The starting design was a helical minibinder of 79 residues, set against a YolD-like family protein from Brevibacillus. The structures were modeled, and every effect on binding described here is a prediction, not a measurement.

Target sequence: MEKRTKLNDLFGSMRLVLPEHREWYLKHRRELSLLPKPDLDHDEIMAINYKLTDSKRYSFELTVTYWRRVSENGGEFQTVKGVAKAFDTVMKQVRIEEENGEWTWLDFGNIASVTD

Starting design: SMTRKDLLQFYKDLRAASGKGNIARIKEIVDEIRAAAGDPGVDAIIDDYLAELAKLTGVEDRYALNQKLAAKIVEEYFN

Predicted structure:
Amino acid sequence: MEKRTKLNDLFGSMRLVLPEHREWYLKHRRELSLLPKPDLDHDEIMAINYKLTDSKRYSFELTVTYWRRVSENGGEFQTVKGVAKAFDTVMKQVRIEEENGEWTWLDFGNIASVTD
Amino acid sequence: SMTRKDLLQFYKDLRAASGKGNIARIKEIVDEIRAAAGDPGVDAIIDDYLAELAKLTGVEDRYALNQKLAAKIVEEYFN
Repeated sequence: MEKRTKLNDLFGSMRLVLPEHREWYLKHRRELSLLPKPDLDHDEIMAINYKLTDSKRYSFELTVTYWRRVSENGGEFQTVKGVAKAFDTVMKQVRIEEENGEWTWLDFGNIASVTD
Repeated sequence: SMTRKDLLQFYKDLRAASGKGNIARIKEIVDEIRAAAGDPGVDAIIDDYLAELAKLTGVEDRYALNQKLAAKIVEEYFN
């Protein structure tokens, strides 16, 4: 129960900042931590494509690390775990279906890595 | 007249309807494409698309057909 004191001490240093100033600081810290879109070489792209194709062919699950744009200054990396179910050559996207039946279309250009 | 951006939005809508198996919505979307393009060549491409669509039972086959539709319209209308 006493863990609140440590958490309050962490946010306590932020209490000296007015609410509107605190929001401004948090926004700016996030912007400074944003990362650029992945810039993979040819071999890295081929390895990712191989794993995605293999996942679709054999229906095995992958963990896909991908970049998502947050602002004009960059984005953040996220992961999704699922099976590659479809490739869309018009949108340059792959459909990843999760175990719970949910899916997402991920841009090929935003995929940083794939692990099985 | 239809822009490349318009076609891309139609394609996205078509993919969403195809994923849901909503054939009626697919037909509405391609009718919107006809109207936007106003092009007999595009009309012919859409007629072929609908004929092939009627033979399909799977979502992956609909996705593949949609990709072929988009490629043919780009070739006919924008090139």

Two binder helices lay against a patch of target strands and a loop. On helix 1, L8 and K12 rested against the target's loop residue M91. Binder Y11 hydrogen-bonded to target D88 and lay against D88, V90 and M91, while binder R15 formed a salt bridge with D88, hydrogen-bonded to Q93 and touched W105.

On helix 4, E60 paired with target K56. Binder Y63 met target A86 and W105 and hydrogen-bonded to R95. Binder Q67 lay against target D88 and V90, hydrogen-bonding to T89 and the backbone of F87 and T89.

Each step edited the parent sequence, meaning the best design so far, and was compared with it.

## Step 1: Positions 12, 15 and 67

K12V, R15H and Q67R underperformed badly in silico and were discarded. No reliable pose emerged, so explanations rest on the parent's contacts. Histidine, shorter than arginine and mostly neutral, probably could not maintain the salt bridge to target D88.

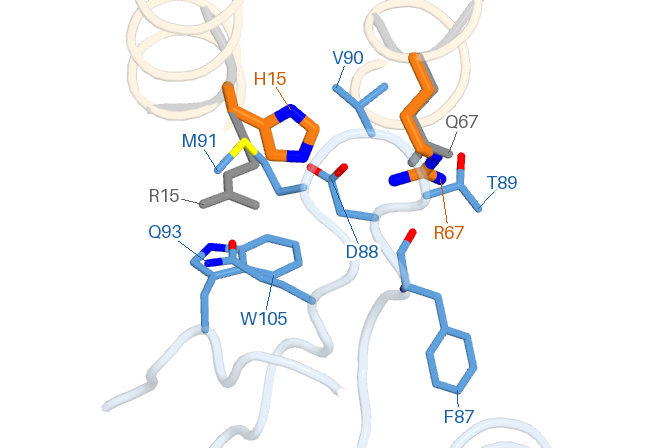
Q67R and R15H overlaid on the parent's pose near target D88, T89 and Q93, with old side chains gray, new ones orange and target residues blue. Only one of the repeated predictions is pictured each time, with dashes for its possible hydrogen bonds; the description keeps to bonds found in a majority of the models.

## Step 2: Positions 11, 60 and 70

Y11W, E60D and A70S came out far behind in the prediction, with no dependable placement, and the parent stayed. Tryptophan lacks the hydroxyl that tyrosine could offer target D88, and the shorter aspartate may have fallen short of target K56.

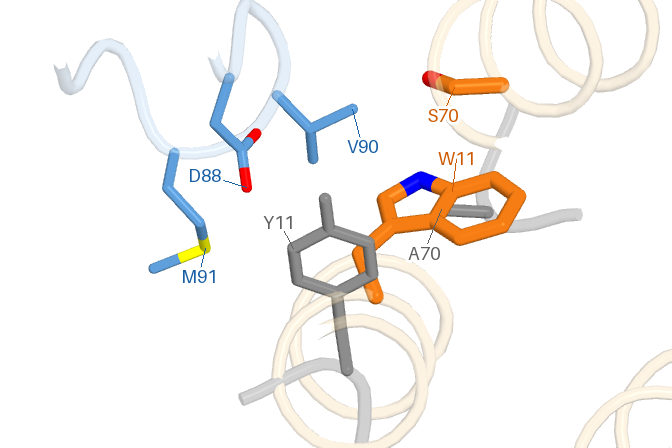
Y11W and A70S beside target D88, V90 and M91.

## Step 3: Positions 12 and 15

K12R with R15L was expected to hurt greatly and was dropped. The binding mode became uncertain. Position 12 kept its charge, but leucine could neither pair with target D88 nor hydrogen-bond to Q93, making it the likelier cause.

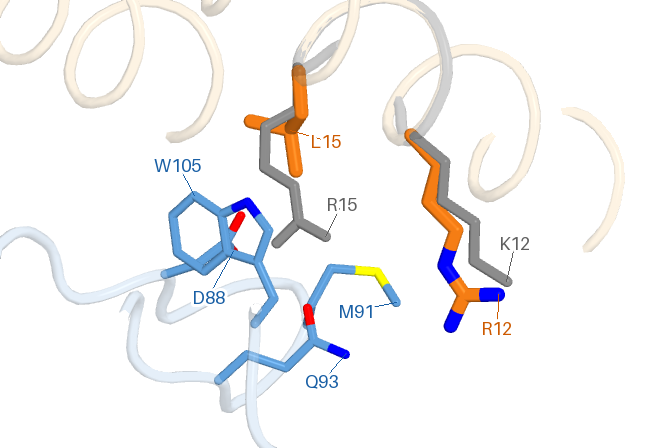
R15L and K12R on the parent's pose near target D88, M91 and Q93.

## Step 4: Positions 15 and 60

The prediction put R15P with E60R far behind, leaving the parent in place. The complex could not be modeled with confidence. Both original salt bridges lost their binder partner, and proline may also have distorted helix 1.

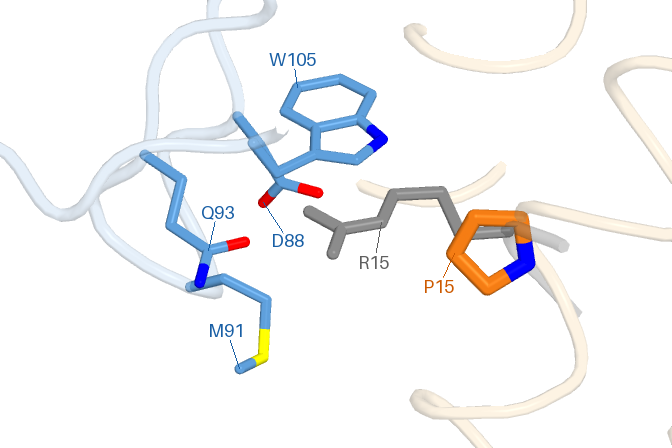
R15P on the parent's pose near target D88, Q93 and W105.

## Step 5: Positions 67 and 70

Q67N and A70L underperformed by a wide margin in silico and were not kept. No convincing pose was found. Asparagine retains glutamine's amide but is one carbon shorter, perhaps too short to reach the backbone of target F87 and T89. Leucine also added bulk where alanine had only grazed target V90.

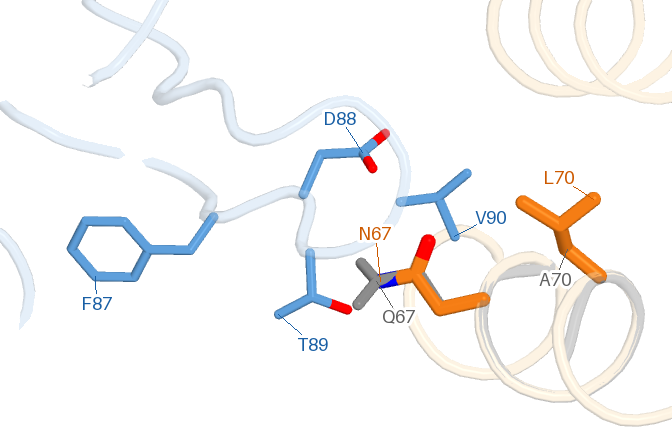
Q67N and A70L on the parent's pose near target F87, T89 and V90.

## Step 6: Positions 12, 60 and 63

K12R, E60R and Y63F were expected to hurt severely, so the parent stood. The model offered no secure placement. Reversing the charge at binder position 60 may have created repulsion from target K56, while phenylalanine lacked the hydroxyl for bonding to target R95. Their effects could not be separated.

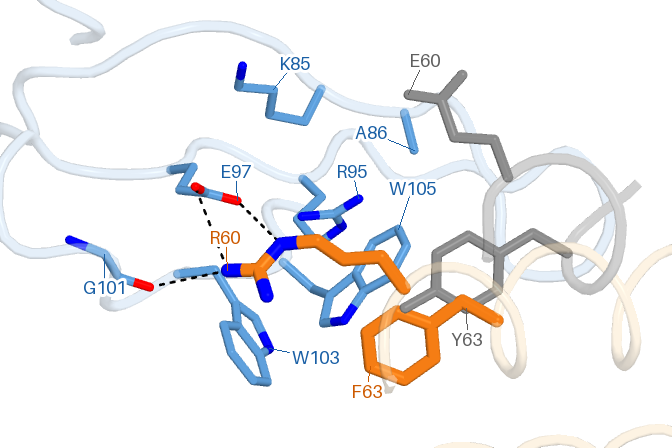
Y63F and E60R near target K85, A86, R95 and W105.

## Step 7: Positions 8, 12 and 70

L8K, K12Y and A70M fell far behind in the prediction and were set aside. The pose was unreliable. Both binder residues 8 and 12 had leaned on target M91, and a new charge or a bulky ring may have suited that nonpolar side chain poorly.

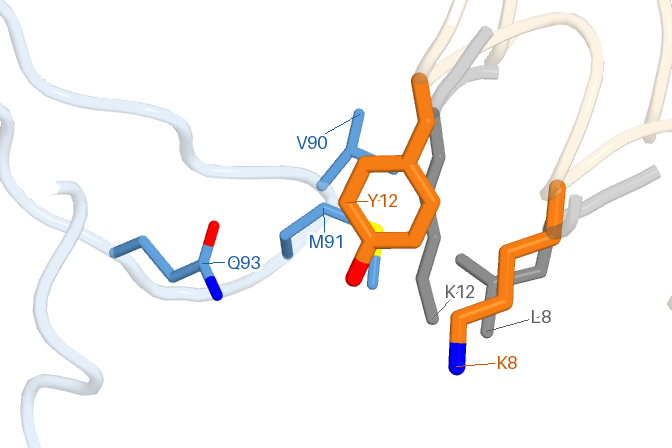
K12Y and L8K beside target V90, M91 and Q93.

## Step 8: Positions 63 and 67

In silico, Y63F with Q67H greatly underperformed the parent, which was retained. No trustworthy complex emerged. Histidine's rigid ring may have been unable to follow the target's T89 loop as the flexible glutamine had, though the loss could not be assigned to one edit.

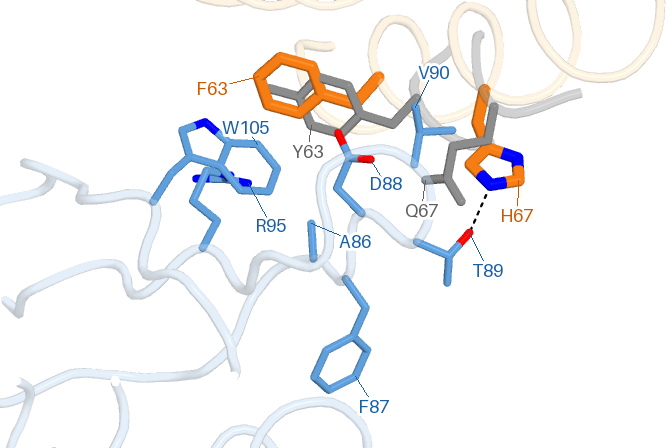
Q67H and Y63F near target F87, T89, R95 and W105.

## Step 9: Positions 15 and 63

R15I and Y63W came out far behind in the prediction and went no further. Their placement was uncertain. Isoleucine removed the charge facing target D88, and tryptophan may have crowded the space by target A86 and W105.

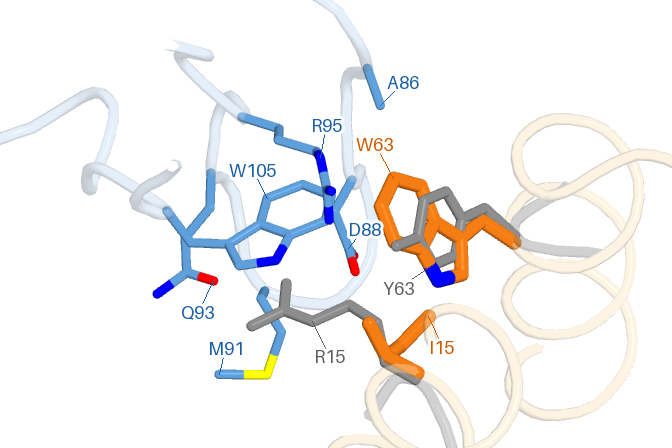
Y63W and R15I on the parent's pose near target A86, D88 and W105.

## Step 10: Positions 11 and 15

Y11R with R15L was expected to hurt substantially and was rejected. No firm pose resulted. Both binder side chains that had bonded to target D88 were replaced, and an arginine one helical turn away evidently did not compensate.

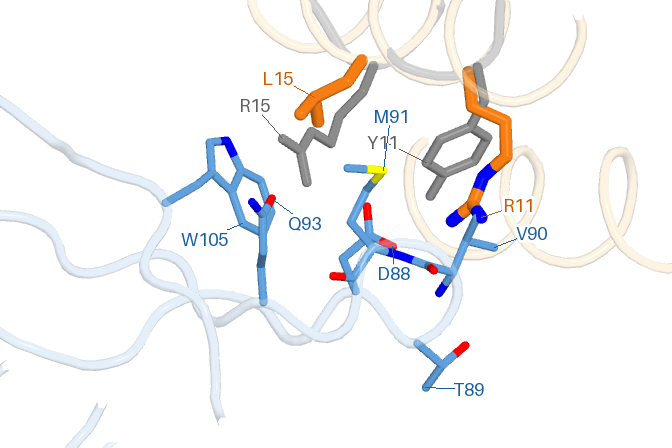
Y11R and R15L on the parent's pose near target D88, V90 and M91.

## Step 11: Positions 12, 15 and 67

K12L, R15Y and Q67M underperformed sharply in silico, and the parent remained. The model could not settle on a pose. Tyrosine could not supply the salt bridge to target D88, a loss that may have masked whatever the other edits did.

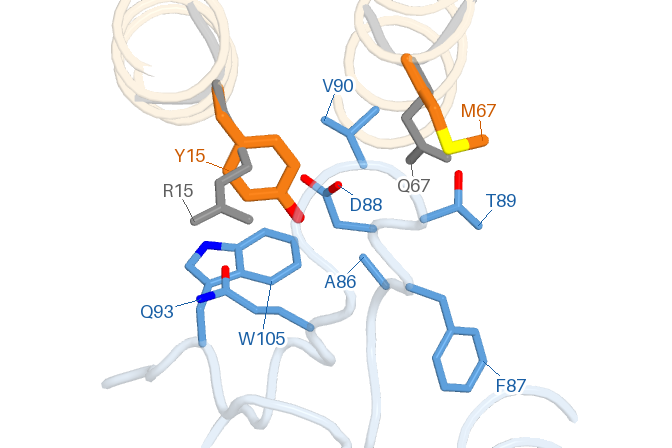
Q67M and R15Y on the parent's pose near target D88, T89 and W105.

## Step 12: Positions 57 and 63

T57D with Y63F outperformed the parent in silico and became the new parent sequence. Binder F63 gave up the hydrogen bond to target R95 but nestled against A86, R95 and W105, so that bond appeared dispensable. Binder position 57, in a loop, had no lasting target contact before or after. The contacts did not clearly explain the gain, and neither edit was tested alone.

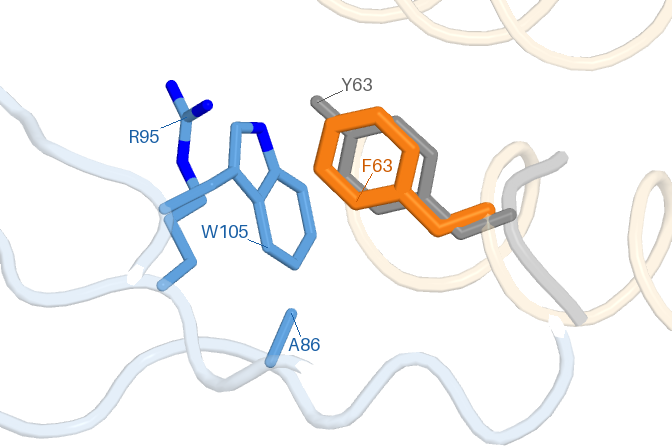
Y63F beside target A86, R95 and W105.

## Step 13: Positions 60, 67 and 70

E60Y, Q67M and A70Y came out ahead in the prediction, and all were carried forward. In the parent, binder E60 only brushed target K56 and K85. Y60 lay against target K85 and A86 and hydrogen-bonded to E97, although binder F63 lost its contact with A86.

Binder M67 surrendered glutamine's hydrogen bonds but fitted against target D88, T89 and V90. Binder Y70 pressed on V90, which alanine had hardly reached. Broader coverage by larger, less polar side chains plausibly outweighed the lost bonds, but the credit belonged to the set.

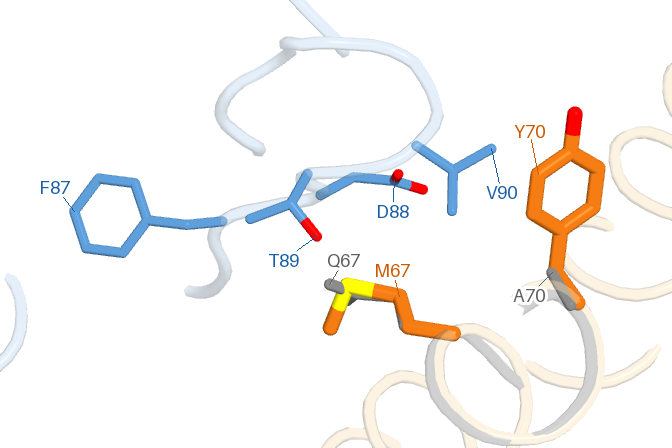
Q67M and A70Y beside target F87, D88, T89 and V90.

## Step 14: Positions 11 and 12

Y11K with K12Q was expected to hurt considerably and was not adopted. Confidence in the pose was lost. Lysine could in principle pair with target D88, but it probably could not replace a ring spanning target V90 and M91.

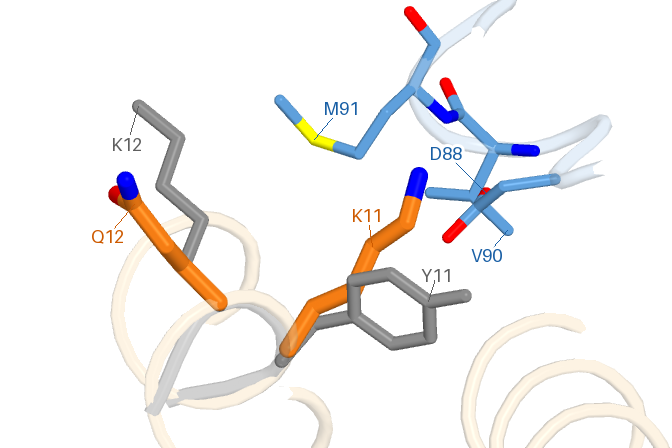
Y11K and K12Q on the parent's pose near target D88, V90 and M91.

## Step 15: Positions 60 and 63

Y60D with F63Y came out behind in the prediction, so the parent was kept. Binder D60 gained a salt bridge to target R95 but lost tyrosine's contacts with K85, A86 and E97. Binder Y63 touched target A86, R95 and W105 without recovering its earlier hydrogen bond. The new ion pair apparently did not repay the lost aromatic surface.

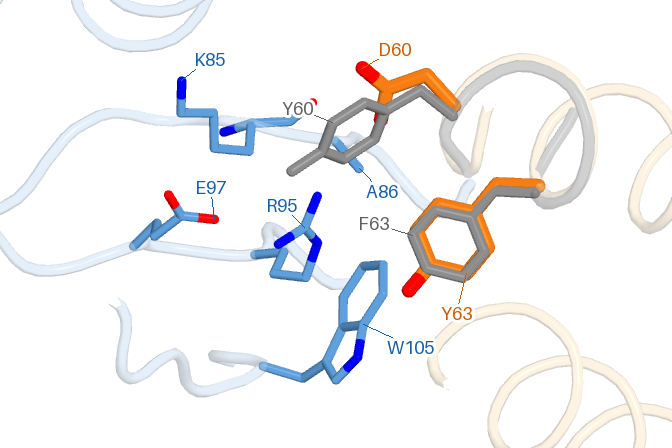
Y60D and F63Y near target K85, A86, R95 and E97.

## Step 16: Positions 63 and 70

F63V with Y70M underperformed heavily in silico and was discarded. Binder V63 touched target A86 and W105 but no longer reached R95, and binder Y60 lost contact with A86. Binder M70 still met target V90. These changes suggested that the ring at position 63 mattered, though both aromatics had been removed together.

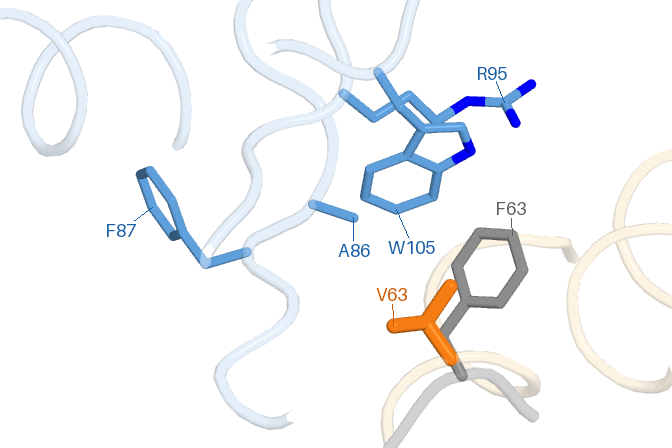
F63V near target A86, R95 and W105.

## What the target wants

The best design came from step 13 and carried T57D, E60Y, Y63F, Q67M and A70Y. It far outperformed the start in silico, with a confidently modeled interface.

Final design: SMTRKDLLQFYKDLRAASGKGNIARIKEIVDEIRAAAGDPGVDAIIDDYLAELAKLDGVYDRFALNMKLYAKIVEEYFN

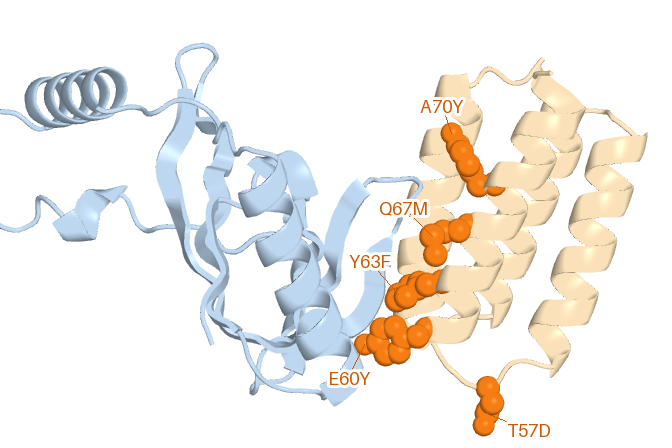
The final complex, with the target pale blue, the binder pale orange and side chains differing from the start as orange spheres.

On binder helix 1, the predictions favored keeping Y11 and R15, an aromatic hydrogen-bond donor and a long positive side chain converging on target D88, with K12 against target M91. Every variant that replaced one of these lost its reliable pose, although always alongside other edits.

On helix 4, they favored large, mostly nonpolar side chains: tyrosine at 60 by target K85, A86 and E97, phenylalanine at 63 against R95 and W105, flexible methionine at 67 along D88 to V90, and tyrosine at 70 on V90. They disfavored combinations that disturbed the bonds from helix 1 to target D88, placed arginine at binder position 60, or shrank the rings at 60 or 63.